The surface this nanobody covers is made of two helical stretches and their neighbouring loops, with a mixture of charged, polar and hydrophobic side chains. It belongs to a prolyl 4-hydroxylase alpha subunit Fe(2+) 2OG dioxygenase domain-containing protein from Pseudomonadota.

Target sequence: MEYKYKEIKNFLPKEQFKSLQDLIFSNTFPWFFQPHQTKDDGYFMSHNFFYNNKPNSIFYEDYIVSIIQKLKVNMVSEVRANLLFKTKKHIQSEFHVDKPFYCKTALLYVNTNNGHTLLKNKIKIKAEENKLLIIDTKTPHAAVSQTDKDRRIVINFNYL

Starting nanobody: QVQLVESGGGLVQAGGSLRLSCAASGATSSINAYTWFRQAPGKEREFVAAVNVFSGRTTYLPSVKGRFTISRDNAKNTVYLQMSSLKPEDTAVYYCGGGRLFGRTDPSYVSYWGQGTQVTVSS

Backbone model:
């Protein structure tokens, strides 16, 4: 099966993106420890904005709903920010799909770093701030950690 | 740091109009909502109006709805409170506030405050 993807640079208006970036990098933004997501044994932090058919963050209404509207979403399954820590060399996570059912997955890169998203067909998607990656229907992907920034942050949107 | 500077206060007759301004400067990316509060002598700060920076949504204290209008000029990074049909009960120091959350009437959600501007409505 041929994997389809789309990249949209400068996805959000500049002022809106900077406001979102400021929130997520602030000392008051809550992060929750995750022991690992796959077999890759990587620890990471997450912040869940929306899960189980309800908002899970006080920031959902003011920061995320407008992004969902711009994506023209029919139904939101999950919105989650993931934070990967700096490593001494690039470390690839295990390939995965986000949901067991057919949906759209959009990745909004919050900060520029030398990590990337790897698609199973060997395509590398650079981590460039305010870029949106849309992957269609069950595209396996992996995160590759950064060596140049303390944090690599991506907001995952899973929707129909 | 963020600075908020109010202006436009003064003395006005009942039934009159006044426009308050709040100029925002500094690292304003931490502000997603601008809010006006007011404080009469011996009272606590009372929510008046708020505007969401990106959606443009507004909300108002019920007693001022229809008389006051909050707006924002993106180019000047300035928030306005247009007040009309002013009443003596509107007499207060008016404060501009900025914070991350829209529509919160509790002043504890405000991250940045201006110095205030006096509005006095005479009968």
């Amino acid at each position: 099966m041929e994997y389809k993807y789309k990249e949209i640079k400068n996805f959000l208006p500049k002022e809106q993106f900077k406001s979102l970036q400021d929130l997520i990098f602030s000392n008051t933004f809550p992060w929750f420890f995750q022991p690992h997501q796959t077999k890759d044994d990587g620890y990471f932090m997450s912040h869940n904005f929306f899960y189980n058919n309800k908002p899970n963050s006080i920031f959902y209404e003011d920061y995320i709903v407008s992004i969902i509207q711009k994506l023209k979403v029919n139904m939101v399954s999950e919105v989650r920010a993931n934070l990967l820590f700096k490593t001494k060399k690039h470390i690839q996570s295990e390939f995965h799909v986000d949901k067991p059912f057919y949906c759209k997955t959009a990745l909004l890169y919050v900060n520029t770093n030398n990590g990337h998203t790897l698609l199973k067909n060997k395509i590398k998607i650079k981590a460039e701030e305010n870029k949106l990656l849309i992957i269609d229907t069950k595209t396996p992907h992996a995160a590759v950690s950064q060596t140049d920034k303390d944090r690599r942050i991506v907001i995952n949107f899973n929707y129909l | 740091q963020v600075q908020l500077v109010e202006s436009g206060g003064g003395l006005v007759q009942a039934g009159g109009s006044l426009r308050l301004s709040c100029a925002a400067s500094g690292a304003t990316s931490s502000i997603n909502a601008y809010t006006w509060f007011r404080q009469a002598p011996g009272k606590e700060r009372e929510f008046v109006a708020a505007v969401n920076v990106f959606s443009g949504r507004t909300t108002y204290l019920p007693s001022v709805k229809g008389r006051f209008t909050i707006s924002r000029d993106n180019a000047k990074n300035t928030v306005y409170l247009q007040m009309s049909s002013l009443k003596p009960e509107d007499t207060a120091v008016y404060y501009c506030g900025g914070g991350r959350l829209f529509g919160r009437t509790d002043p504890s959600y405000v991250s940045y405050w201006g110095q205030g501007t006096q509005v006095t409505v005479s009968s």

All structures and outcomes here are computed rather than measured, with each effect on binding judged from how a structure prediction model rates the interface. Numbering runs sequentially along each chain and follows no antibody scheme.

At the start, the binder's CDR1 sets Ser29 against target Lys18 and Ser19, and Asn32 against Asp62 and Tyr63. In CDR2, Phe54 rests on target Glu15, Gln16 and Ser19. From CDR3, Arg100 reaches target Asp22 and Leu23, Leu101 meets Phe59, and the backbone of Phe102 bonds to Asp62. Each mutant is made from the best design so far, called the working design, and is compared with it.

The first mutant combines N32D in CDR1 with R100W in CDR3, and it ranks far lower. In the starting design, Asn32 hydrogen-bonds to the backbone of target Asp62, while Arg100 forms a salt bridge with target Asp22. The mutant cannot be placed on the target with confidence. Adding an acid and removing a base near target carboxylates is plausibly unfavorable, but this pair does not separate the two effects.

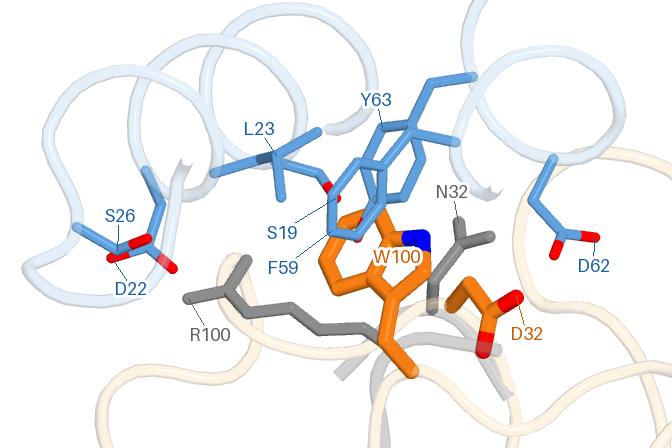
N32D and R100W are overlaid on the earlier pose near target Asp22, Asp62 and Tyr63, with old side chains gray, new ones orange and target residues blue. These views use one predicted model apiece and draw its polar contacts as dashes; a bond that most other predictions lack is treated as absent in the text.

Pairing R100A with F102R in CDR3 is predicted to diminish binding sharply. Alanine can neither pair with target Asp22 nor cover Leu23 as Arg100 does, and the new arginine replaces a residue whose backbone bonds to target Asp62. No reliable pose emerges. The loop's net charge is unchanged, which suggests that charge alone is not enough.

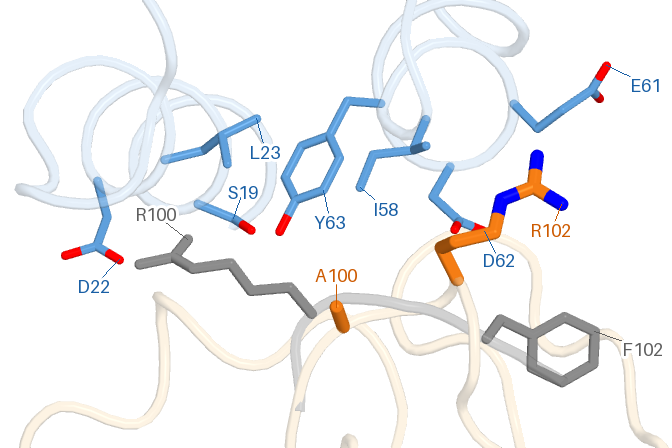
R100A and F102R are laid onto the earlier pose beside target Asp22, Leu23 and Asp62.

S29Y, in CDR1, is expected to help. Serine lies against target Lys18 and hydrogen-bonds through its backbone to Ser19. Tyrosine keeps both interactions and also reaches target Asp22, so its broad ring probably covers more of the helix without disturbing the backbone. S29Y enters the working design.

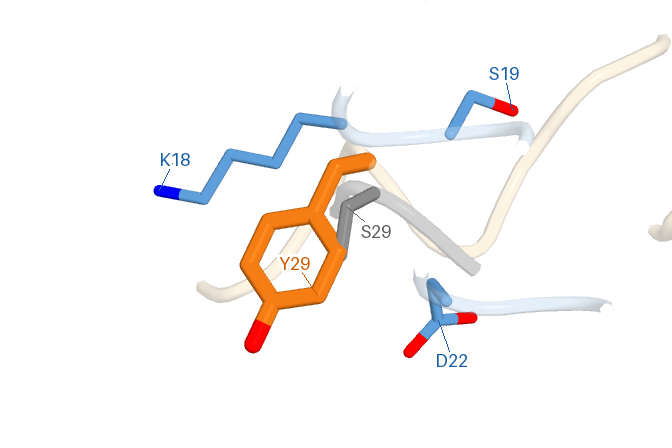
S29Y is shown with target Lys18, Ser19 and Asp22.

Next door in CDR1, S30Y ranks far lower. Ser30 only grazes target Asp22, and with tyrosine there the model finds no convincing placement for the binder. The ring may be hard to accommodate, although the contacts do not reveal the cause.

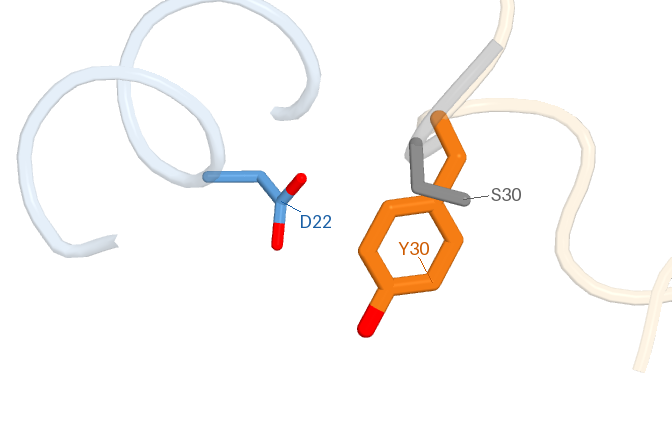
S30Y appears beside target Asp22.

The CDR3 changes L101E and F102Y together are expected to hurt badly. Leu101 normally nestles against target Ile58 and Phe59, next to the backbone bond from Phe102 to target Asp62. The mutant's pose is too uncertain to read. Pressing a carboxylate against hydrophobic side chains is generally costly because it must shed water, but the added hydroxyl at 102 may also contribute.

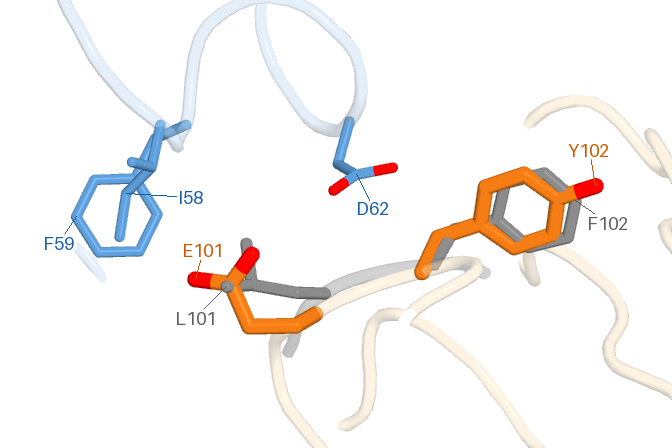
L101E and F102Y are superimposed on the earlier pose with target Ile58, Phe59 and Asp62.

On its own, N32D ranks lower than the working design. Asn32 bonds to the backbone of target Asp62 and leans on Tyr63, whereas aspartate hydrogen-bonds to Tyr63 instead and the binder shifts. Binder Tyr29 leaves target Lys18, Ser19 and Asp22 for Glu15, while binder Asn52 and Ser55 pick up target Asp62. Asparagine's amide can donate a hydrogen bond and aspartate's carboxylate cannot, which may explain the lost anchoring.

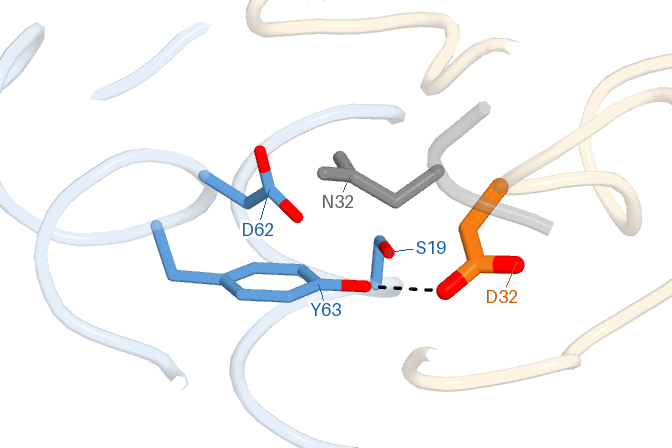
N32D is drawn among target Ser19, Asp62 and Tyr63.

A mutant carrying S30R in CDR1 and S55R in CDR2 is predicted to boost binding. Where Ser30 merely brushes target Asp22, Arg30 lies against it and forms a salt bridge. Ser55 has no lasting contact, but Arg55 pairs with target Glu61 and rests on Val65. Long, positive side chains seem to reach acids that serine cannot engage well. The gain belongs to the pair, and both changes are carried forward.

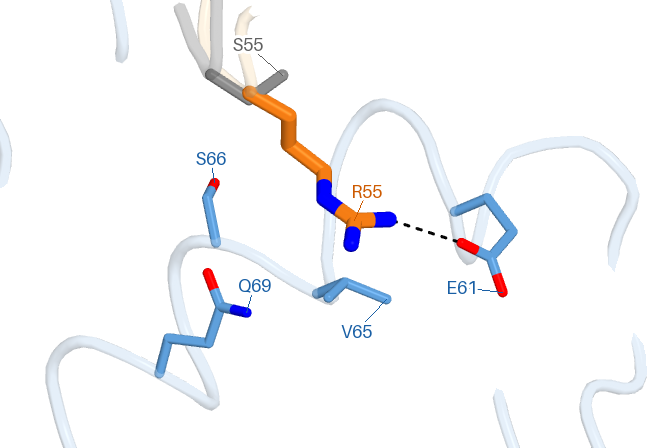
S55R is shown with target Glu61, Val65, Ser66 and Gln69.

With F102N in CDR3, the design ranks far lower. Phe102 bonds to target Asp62 through its backbone, which asparagine could do in principle, yet the mutant has no dependable pose. The contacts leave this unexplained, though the side chain may influence the loop's shape.

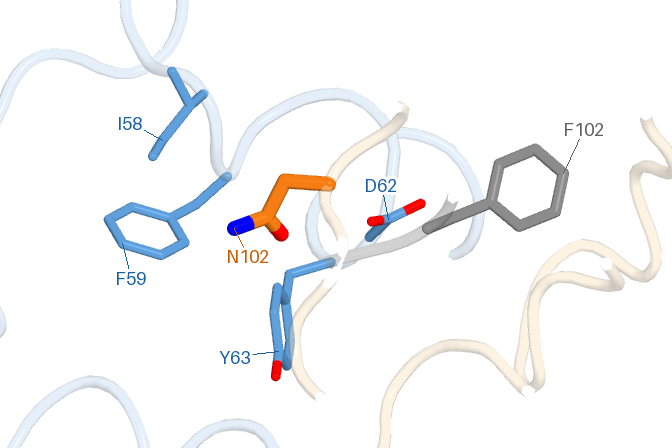
F102N appears with target Ile58, Phe59, Asp62 and Tyr63.

In CDR2, R55H is expected to hurt. Arginine's salt bridge to target Glu61 and its contact with Val65 give way to a histidine that only skims Glu61 and Asp62. Histidine is shorter and mostly uncharged at neutral pH, so reach and charge probably both matter here.

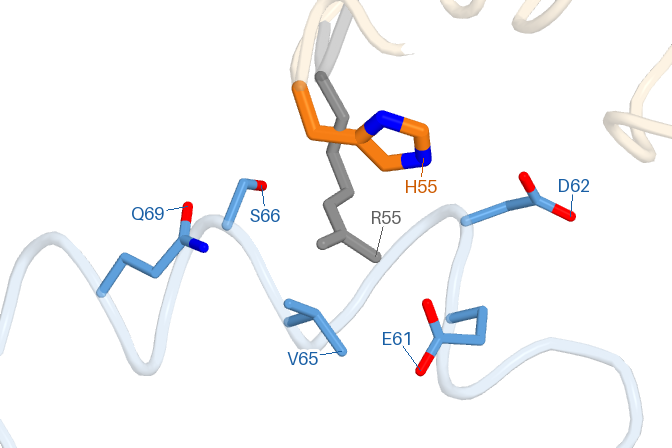
R55H is drawn near target Glu61, Asp62 and Val65.

The CDR3 change F102L is predicted to diminish binding greatly. Leucine settles against target Phe59, and the backbone bond to Asp62 disappears. As the binder moves, its Leu101 loses target Phe59 and its Asn32 loses the Asp62 backbone. The new hydrophobic contact appears to come at the expense of its neighbours.

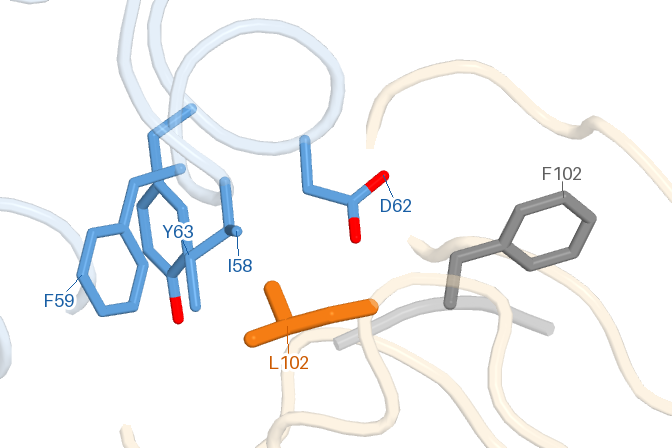
F102L is shown among target Ile58, Phe59, Asp62 and Tyr63.

Y29S restores the original CDR1 serine and ranks lower. Serine hydrogen-bonds to target Asp22 but gives up tyrosine's packing and the backbone bond to Ser19. Binder Arg30 loses its salt bridge to Asp22, and binder Asn52 loses a bond it makes to target Asp62, although Arg55 gains contact with target Ser66. Tyrosine thus seems to support the surrounding interactions as well as its own.

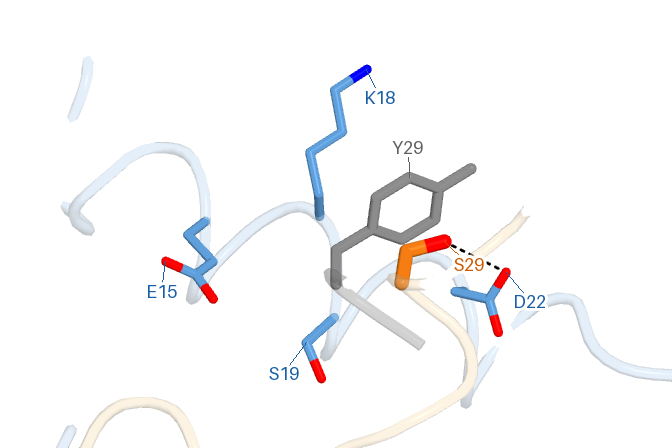
Y29S appears with target Glu15, Lys18, Ser19 and Asp22.

Combining V53R in CDR2 with F102N in CDR3 gives a mutant that ranks far higher. Val53 has no stable partner, whereas Arg53 lies along target Glu15 and forms a salt bridge with it. Asn102 retains the backbone bond to target Asp62. New hydrogen bonds also link binder Thr28 and the Tyr29 backbone to Glu15, and binder Arg100 to the target's own Thr28.

Because F102N alone ranks far lower on this same working design, V53R accounts for the reversal, perhaps by securing the binder around Glu15. V53R is not tried alone, so whether Asn102 now helps or is merely tolerated remains open. Both changes join the working design.

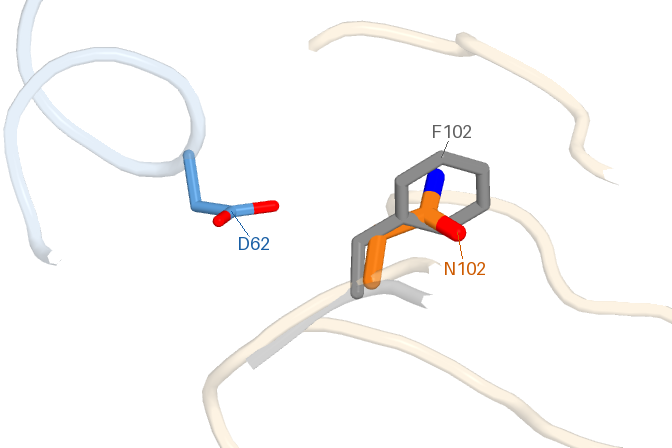
F102N is shown beside target Asp62.

T28P with Y29M, both in CDR1, is expected to hurt considerably. Proline loses threonine's hydrogen bond to target Glu15. Methionine keeps target Ser19 and Asp22 but lets go of Glu15 and Lys18. The pose shifts, breaking the salt bridge from binder Arg30 to Asp22 and the bond from binder Arg100 to target Thr28. Proline's rigidity, the missing ring or both could be responsible.

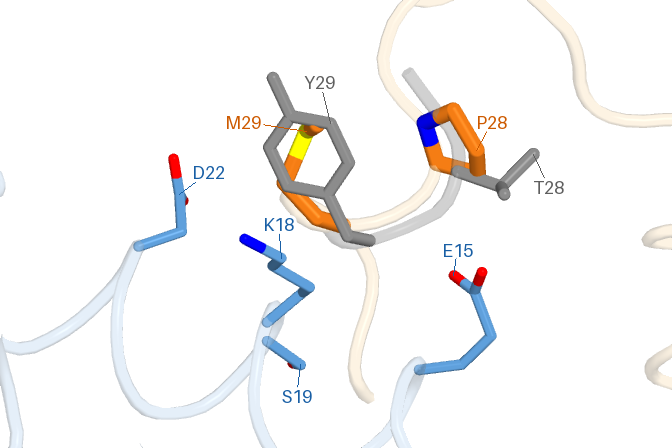
T28P and Y29M are drawn with target Glu15, Lys18, Ser19 and Asp22.

The single change Y29L ranks far lower. Tyr29 spans target Lys18 and Asp22 while its backbone bonds to Glu15 and Ser19, and with leucine no trustworthy pose remains. Hydrophobicity alone seems insufficient, perhaps because a branched side chain cannot lie along the helix as the ring does.

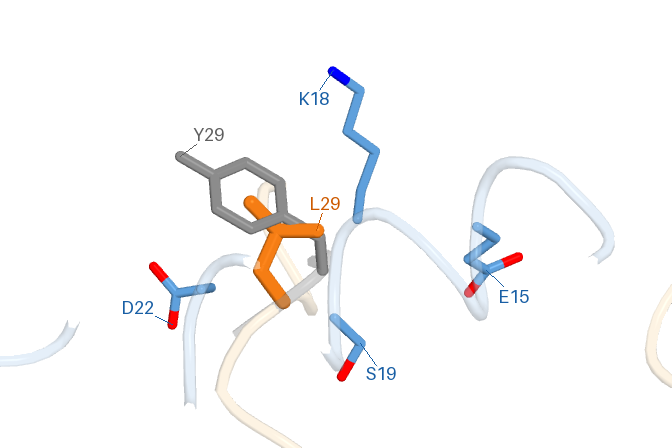
Y29L is seen beside target Glu15, Lys18, Ser19 and Asp22.

Making Y29W in CDR1 alongside R53K in CDR2 is predicted to diminish binding substantially. Tryptophan covers target Lys18, Ser19 and Asp22 but lacks the backbone bond to Glu15, and lysine keeps the Glu15 salt bridge without arginine's packing. Binder Asn52 and Asn102 gain packing against target Asp62 and Phe59, respectively. However, binder Asn32 loses the Asp62 backbone, Phe54 loses target Glu15, and Arg100 loses target Thr28. Even conservative changes can apparently unsettle the wider interface, though neither can be blamed alone.

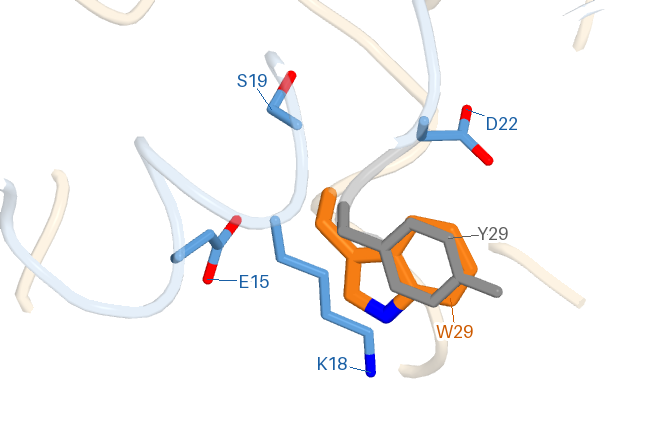
Y29W is shown against target Glu15, Lys18, Ser19 and Asp22.

A mutant with R53E in CDR2 and L101F in CDR3 ranks far lower. In the working design, Arg53 pairs with target Glu15, and Leu101 fits against target Ile58, Phe59 and Asp62. The model cannot confidently seat the mutant. Repulsion between the glutamates is a likely factor, and the larger ring at 101 may add crowding.

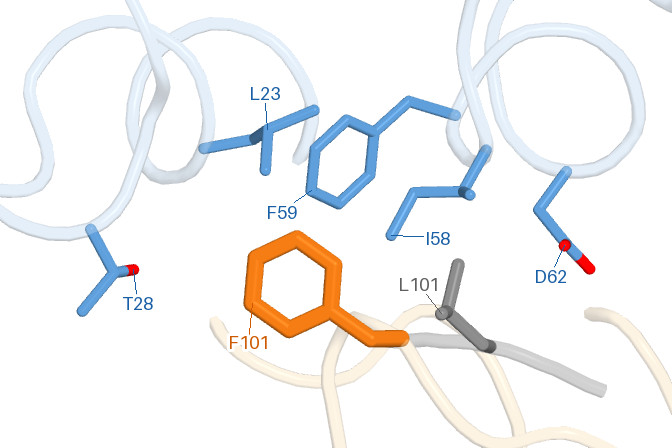
L101F is overlaid on the earlier pose near target Leu23, Ile58, Phe59 and Asp62.

The best design overall carries S29Y, S30R, V53R, S55R and F102N. It ranks far higher than the starting nanobody, and its interface is predicted with confidence.

Final nanobody: QVQLVESGGGLVQAGGSLRLSCAASGATYRINAYTWFRQAPGKEREFVAAVNRFRGRTTYLPSVKGRFTISRDNAKNTVYLQMSSLKPEDTAVYYCGGGRLNGRTDPSYVSYWGQGTQVTVSS

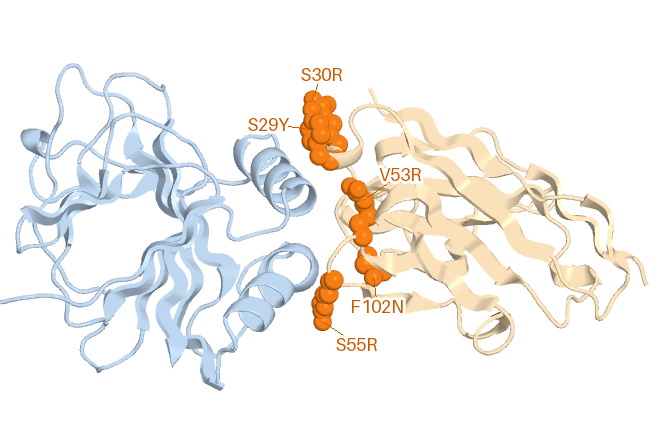
The whole final complex has the target in pale blue and the binder in pale orange, with side chains that differ from the start as orange spheres.

Against this target, the predictions favor long, positive side chains placed to meet individual acids. Binder Arg53 serves target Glu15, Arg30 and Arg100 serve Asp22, and Arg55 serves Glu61. Packing accompanies these salt bridges: binder Tyr29 and Phe54 lie on the helix running from target Glu15 to Asp22, and binder Leu101 covers target Ile58 and Phe59. Tyrosine is preferred among the residues tried at 29, while Phe54 is supported only by its modelled contacts.

The favored interface also keeps its neutral hydrogen-bonding partners. Binder Thr28 meets target Glu15, and binder Asn32, Asn52 and the backbone of residue 102 gather around target Asp62. The side chain at 102 depends on context, with phenylalanine favored before Arg53 is present and asparagine accommodated alongside it.

The predictions argue against aspartate at binder position 32, tyrosine at 30, histidine at 55, serine or leucine at 29, and leucine at 102. Acids at 53 or 101, proline at 28 and the loss of Arg100 also look best avoided, although that evidence comes only from paired changes.